The target is a bacterial protein, or one domain of it, similar to mannose-6-phosphate isomerase/mannose-1-phosphate guanylyl transferase: MLSATPMNWRLVMKGDAVTENAIGREPKILHRSDWASHDQLWKGDVQGKDIGTEVTVLFYCTDEIGAGPLWHVHPYDEIFIVRNGNALFTIGDKKIEATAGDILLGPANVPHKYHNVGPGSLETTDIHVSESWIQTDLDDPELMAE

The starting binder is an antibody Fv: VH: QVQLLESGAELARPGASVKLSCKASGYTADGYFIQWVRQRPGQGLEWIGAINFSSGKTRYSQKFKGKATLTADTSSSTASMQLSSLASEDSAVYYCARGAYVYQYWGQGTSVTVSS VL: DIQMTQSPSSLSASLGGKVTITCKANQDTFLLFAWYQHKPGKGPRLLIYYVNRLFSGISSRFSGSGSGRDYSFSISNLEPEDAATYYCLQPLYGRFTFGGGTKLEIK

The site combines strand residues, including Tyr60, Lys113 and His115, with loops around Lys43, Glu64 to Leu70, Val117, and the tail from Leu138 to Glu146. Binder residues are marked HC (heavy chain) or LC (light chain) and numbered sequentially along each; unmarked residues are the target's.

Every structure and binding effect here is computed, not measured. Each trial modifies the best design so far, called the reference.

## Trial 1: HC 33, LC 50

HC Phe33Lys replaces a ring lying against Leu70, Leu143 and Met144. LC Tyr50Met replaces one that hydrogen-bonds to His115 and touches Val117. Taken together, they appear to disfavor predicted binding. The lysine only grazes the hydrophobic patch, which probably suits a charge poorly, and the methionine keeps Val117 but loses the hydrogen bond.

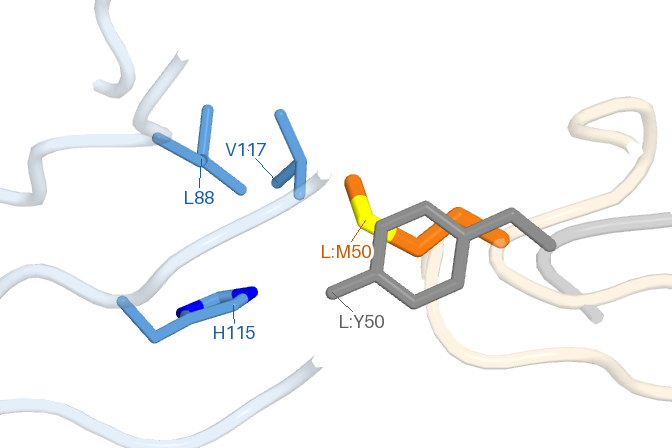
LC Tyr50Met near His115 and Val117, with the old side chain gray, the new one orange and target residues blue. In every panel, a dashed line is a polar contact in that particular model; the text goes by what most predictions agree on, which may be fewer bonds.

## Trial 2: HC 31 and 99

HC Gly31Val and HC Gly99Lys add side chains where the glycines just brush Gly68 and Leu70, and Glu64, respectively. Following these substitutions, the modelled complex is far less stable, with no reliable binding arrangement. Either position may lack room for its new side chain or depend on glycine's flexibility.

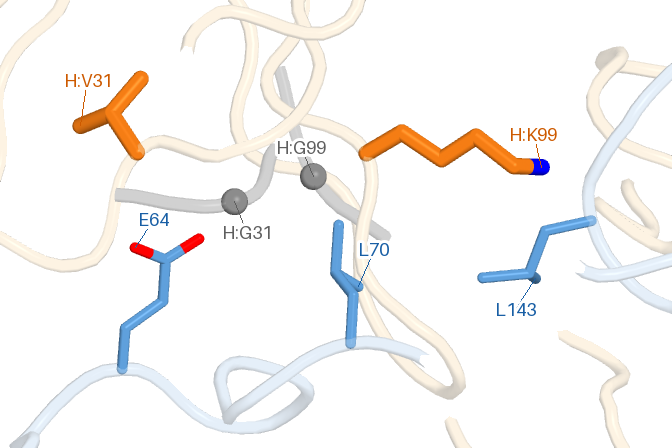
HC Gly31Val and HC Gly99Lys with Glu64, Leu70 and Leu143.

## Trial 3: HC 27 and 59

HC Tyr27Asp removes a ring that contacts Leu41 and hydrogen-bonds to Lys43. HC Arg59Gln shortens a side chain running along Met144 to Glu146. Given these substitutions, the variant is expected to surpass the reference, and both carry forward. HC Asp27 makes no lasting contact, while HC Gln59 retains arginine's hydrogen bond to the Ala145 backbone. HC Gln104 newly touches Glu64, but the contacts do not clearly explain the gain.

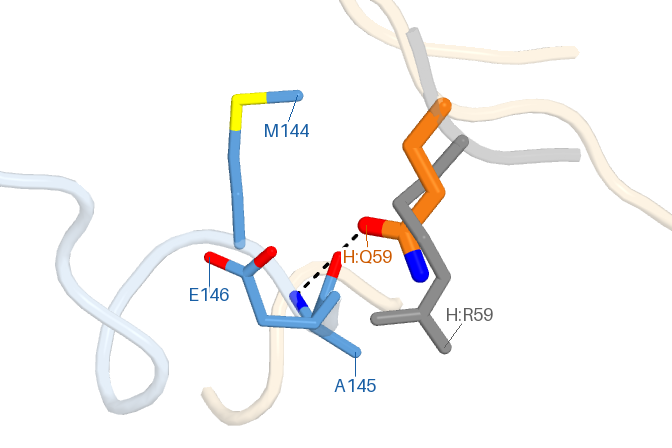
HC Arg59Gln beside Met144, Ala145 and Glu146.

## Trial 4: HC 102, LC 50

HC Val102Lys alters a residue resting on Ile65 and Gly66, and LC Tyr50Thr removes the ring at His115 and Val117. Engineered into the reference, they greatly loosen predicted binding, and the variant finds no dependable placement. Burying a charge against Ile65 could be costly, and threonine is probably too short to reach His115.

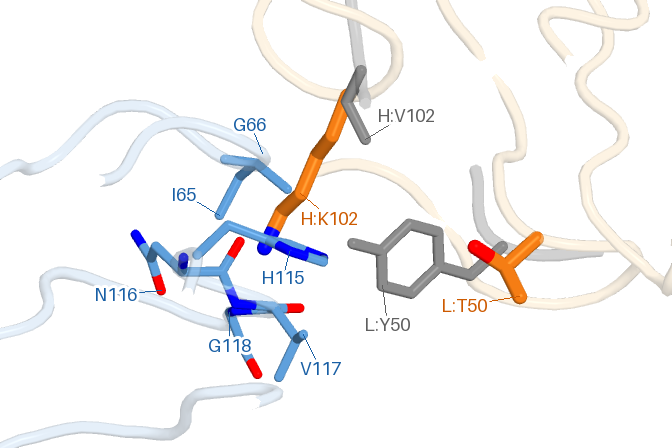
HC Val102Lys and LC Tyr50Thr laid onto the reference pose, near Ile65, Gly66, His115 and Val117.

## Trial 5: HC 101, LC 49 and 53

HC Tyr101Gln replaces a ring that hydrogen-bonds to Lys113 and Glu142 and lies against His115 and Leu143. LC Tyr49His and LC Arg53Leu change residues bonded to the Val117 backbone, the former also touching Ile65. As a group, they appear to strongly disfavor predicted binding. No trustworthy complex emerges, perhaps because several polar anchors are disturbed at once.

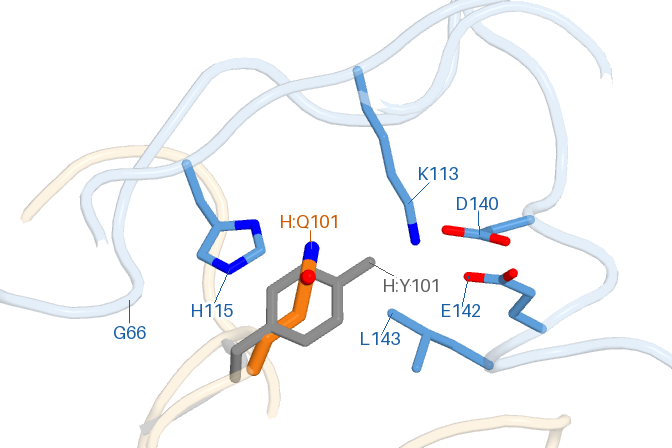
HC Tyr101Gln among Lys113, His115, Glu142 and Leu143.

## Trial 6: HC 29, LC 33

HC Ala29Glu extends a residue that just reaches Lys43, and LC Phe33Leu changes one with no consistent target contact. Following these substitutions, the modelled complex is more stable, and both enter the reference. HC Glu29 settles against Lys43, while HC Asp27 and HC Asp30 gain hydrogen bonds to His38 and Tyr60, respectively. Better engagement of this loop is a plausible cause, though LC Leu33 may help indirectly.

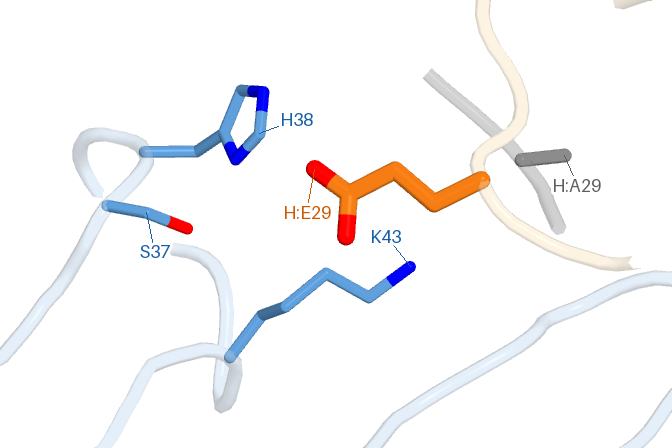
HC Ala29Glu near His38 and Lys43.

## Trial 7: HC 31 and 52, LC 55

HC Gly31Asp and HC Asn52Arg enlarge residues that skim Leu70 and Met144, respectively. LC Phe55Leu trims a ring resting on Ile65. Given these substitutions, the variant is expected to outperform the reference, which it replaces.

HC Asp31 now meets Leu70, and HC Arg52 lies along Met144 while hydrogen-bonding to the Leu138 backbone. HC Glu29 takes over Tyr60 from HC Asp30, and the HC Thr28 backbone bonds to Lys43. These gains seem to outweigh a lost bond to His38 and lighter contact with Ile65. HC 31 evidently can accommodate a side chain.

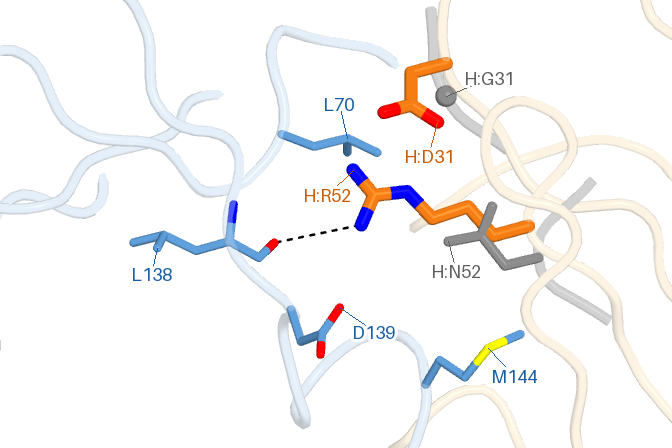
HC Gly31Asp and HC Asn52Arg with Leu70, Leu138 and Met144.

## Trial 8: HC 101, LC 93

HC Tyr101Thr shortens the residue linking Lys113 and Glu142. LC Tyr93His changes one whose backbone pairs with Glu142 and Ala145. Built into the reference, they loosen predicted binding. The histidine preserves that pairing and adds a bond to the Pro141 backbone. The threonine loses tyrosine's hydrogen bonds and scarcely reaches His115 or Leu143, making it the likelier cause.

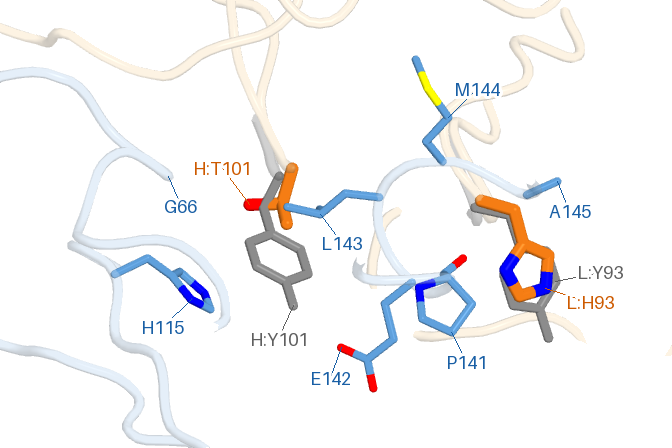
HC Tyr101Thr and LC Tyr93His near His115 and Pro141 to Ala145.

## Trial 9: HC 102, LC 50

HC Val102Leu enlarges the residue on Ile65 and Gly66, and LC Tyr50Trp the one at His115 and Val117. Together, they appear to sharply disfavor computed binding. The leucine loses Gly66. The tryptophan spreads over Ile65, His115 and Val117, but without the hydrogen bond. HC Phe33 also leaves Leu70, suggesting that the added bulk shifts the fit.

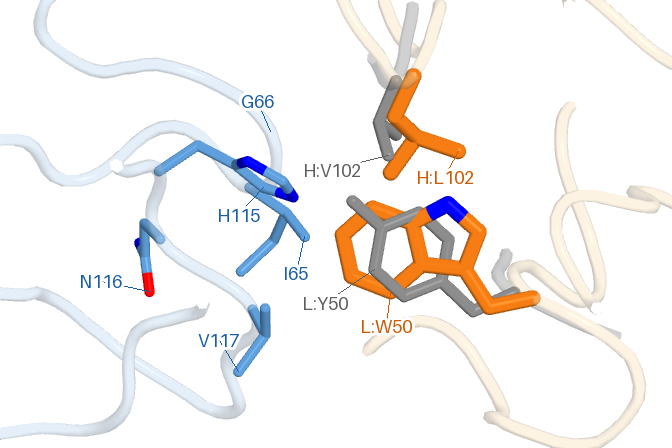
HC Val102Leu and LC Tyr50Trp around Ile65, Gly66, His115 and Val117.

## Trial 10: HC 29 and 100, LC 94

HC Glu29Asp shortens a side chain now hydrogen-bonded to Tyr60 and Thr62. HC Ala100Leu and LC Gly94Ser enlarge residues that meet Leu143 through side chain and backbone, respectively. Following these substitutions, the modelled complex is less stable.

The aspartate switches to a salt bridge with Lys43, the leucine adds Leu70, and the serine adds a bond to the Leu143 backbone. However, HC Phe33 loses Leu70 and HC Arg52 loses its bond to Leu138, so new contacts may come at the expense of better ones.

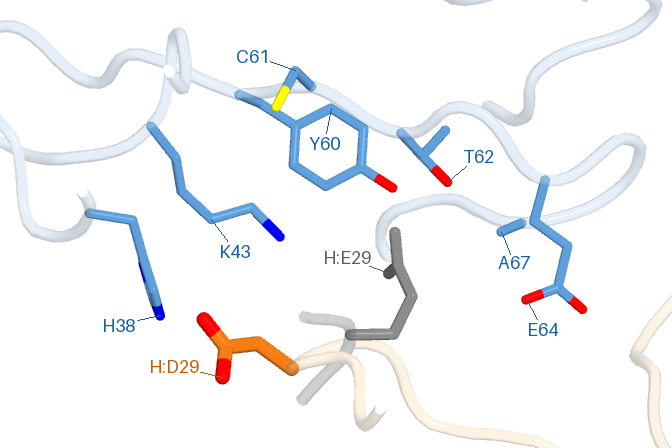
HC Glu29Asp near Lys43, Tyr60 and Thr62.

## Trial 11: HC 59, 98 and 99

HC Gln59Asn shortens the link to Met144 and Ala145. HC Arg98His replaces the salt-bridge partner of Glu64, and HC Gly99Asn changes the glycine beside it. Given these substitutions, the variant is expected to fall far short of the reference, and its position on the target is unresolved. Histidine, short and mostly uncharged, is a poor substitute in a salt bridge, though the other changes may also contribute.

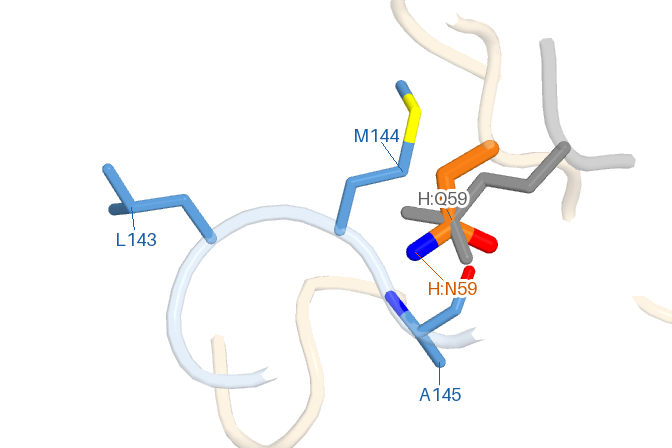
HC Gln59Asn laid onto the reference pose, beside Met144 and Ala145.

## Trial 12: HC 99, LC 93

HC Gly99His adds a ring near Glu64. LC Tyr93Phe removes a hydroxyl from a residue that holds Glu142 and Ala145 through its backbone. Introduced into the reference, they greatly weaken predicted binding, leaving no convincing complex. Phenylalanine should permit the same backbone bonds, so suspicion falls on HC 99, where lysine and asparagine also accompany a loss of reliable placement.

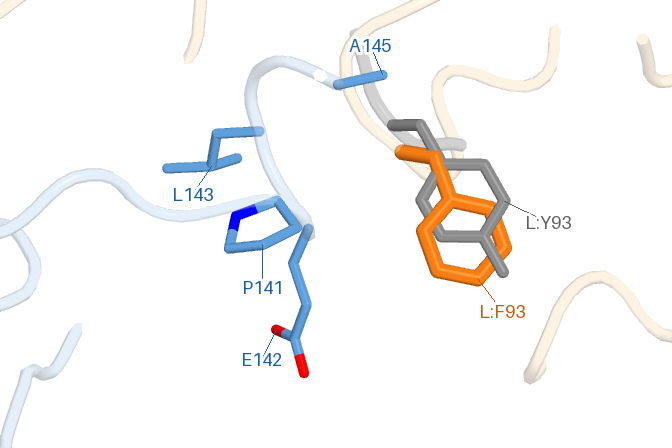
LC Tyr93Phe laid onto the reference pose, near Glu142 and Ala145.

## Trial 13: HC 29, LC 93

HC Glu29Phe replaces the partner of Tyr60 and Thr62, and LC Tyr93Ser shrinks the residue paired with Glu142 and Ala145. As a pair, they appear roughly neutral for predicted binding, so the reference stays. The phenylalanine turns to His38, Leu41 and Lys43, leaving Tyr60 to HC Asp30, and the serine bonds to the Leu143 backbone. Both positions seem adaptable, although opposing effects could cancel.

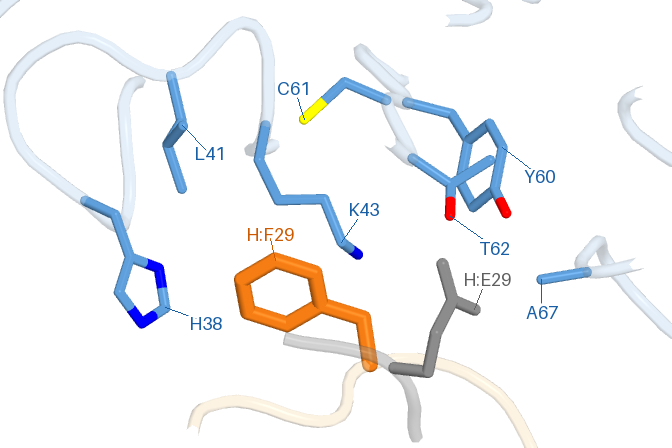
HC Glu29Phe with His38, Leu41, Lys43 and Tyr60.

## Trial 14: HC 52, LC 53

HC Arg52Asp and LC Arg53Lys replace arginines bonded to the backbones of Leu138 and Val117, respectively. Following these substitutions, the modelled complex is much less stable. Both bonds disappear, and the new residues only graze Met144 and Val117. Aspartate cannot donate to a backbone carbonyl and may repel Asp139, while lysine keeps the charge but lacks arginine's reach and geometry.

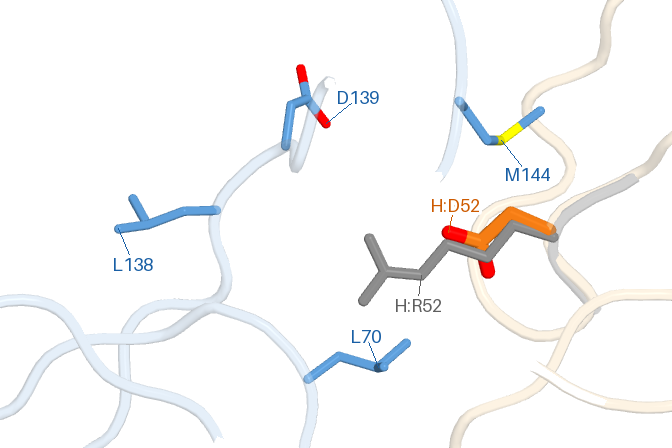
HC Arg52Asp near Leu138, Asp139 and Met144.

## Trial 15: HC 51 and 101, LC 55

HC Ile51Leu and LC Leu55Met alter light contacts with Met144 and Ile65, respectively. HC Tyr101Lys replaces the ring bonded to Lys113 and Glu142. Given these substitutions, the variant is expected to bind far more weakly than the reference. The leucine loses its contact and the methionine gains a firmer one. The lysine still touches His115 and Leu143, but forfeits tyrosine's hydrogen bonds and brings positive charge close to Lys113, a likely penalty.

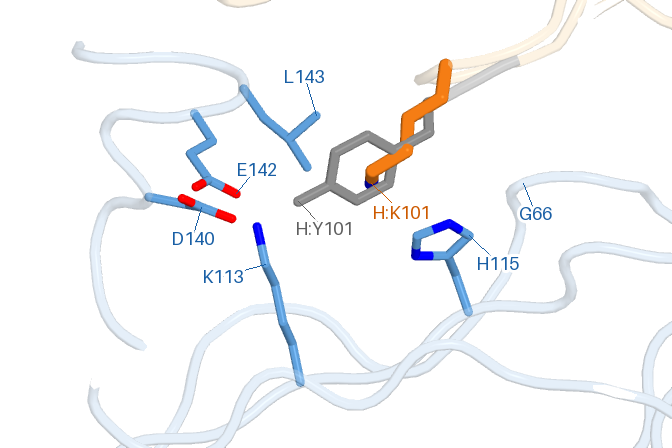
HC Tyr101Lys among Lys113, His115, Glu142 and Leu143.

## Trial 16: HC 33 and 105

HC Phe33Asn removes the ring on Leu70, Leu143 and Met144, and HC Tyr105Arg the ring against Glu64. Placed in the reference, they greatly loosen predicted binding. The asparagine, probably too small and polar, scarcely meets the hydrophobic patch. The arginine forms no salt bridge with Glu64 despite the complementary charge.

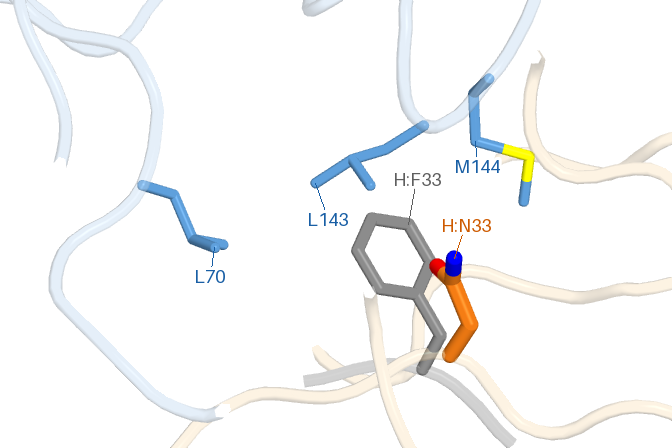
HC Phe33Asn facing Leu70, Leu143 and Met144.

## Trial 17: HC 33, LC 49 and 93

HC Phe33Trp enlarges the ring on that same patch. LC Tyr49Leu alters the contact with Ile65 and Val117, and LC Tyr93Glu the residue paired with Glu142 and Ala145. Collectively, they appear to strongly disfavor predicted binding, and no credible arrangement is found. Crowding by tryptophan, loss of the hydrogen bond to Val117, or repulsion from the acidic tail could each contribute.

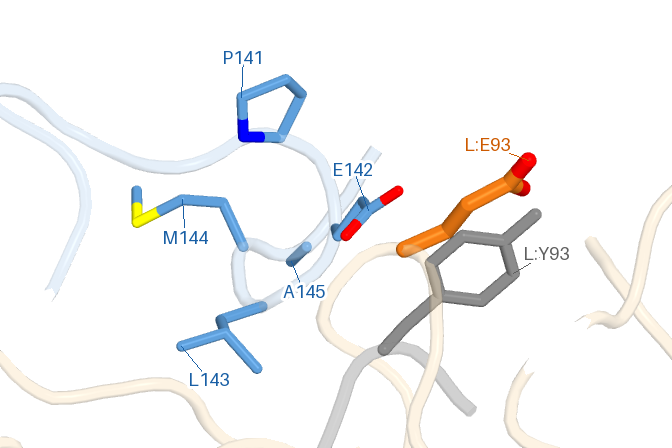
LC Tyr93Glu beside Pro141 to Ala145.

## What the target wants

The best design is that of trial 7, predicted to bind far better than the start. It carries HC Tyr27Asp, HC Ala29Glu, HC Gly31Asp, HC Asn52Arg, HC Arg59Gln, LC Phe33Leu and LC Phe55Leu: VH: QVQLLESGAELARPGASVKLSCKASGDTEDDYFIQWVRQRPGQGLEWIGAIRFSSGKTQYSQKFKGKATLTADTSSSTASMQLSSLASEDSAVYYCARGAYVYQYWGQGTSVTVSS VL: DIQMTQSPSSLSASLGGKVTITCKANQDTFLLLAWYQHKPGKGPRLLIYYVNRLLSGISSRFSGSGSGRDYSFSISNLEPEDAATYYCLQPLYGRFTFGGGTKLEIK

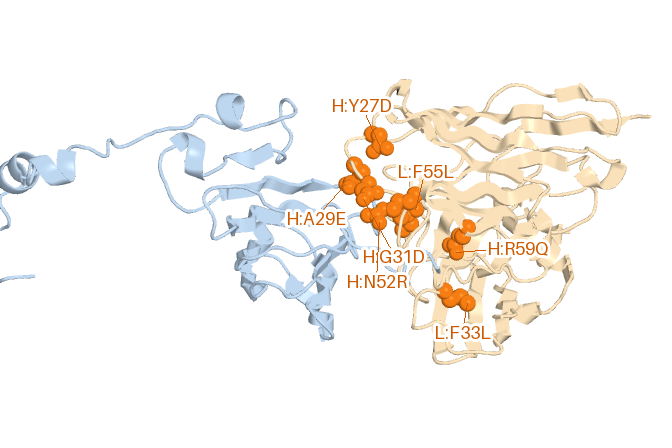
The final complex, with the target pale blue, the binder pale orange and substituted side chains as orange spheres.

No substitution is tested alone, so individual roles remain inferences. At the core, the predictions favor phenylalanine at HC 33 over Leu70, Leu143 and Met144, and a compact valine at HC 102 against Ile65 and Gly66. They favor tyrosines that both pack and hydrogen-bond: HC 101 to Lys113 and Glu142, LC 50 to His115, and LC 49 to the Val117 backbone.

Around this core, they favor long hydrogen-bond donors to the target's backbone, namely HC Arg52, HC Gln59 and LC Arg53, along with HC Arg98 opposite Glu64. LC 93 and LC 94 hold the tail mainly through their own backbones. HC 29 and LC 93 seem to allow some variety.

The predictions argue against any side chain tried at HC 99, polar replacements at HC 33, added bulk at HC 102 and LC 50, positive charge beside Lys113, and acid at HC 52.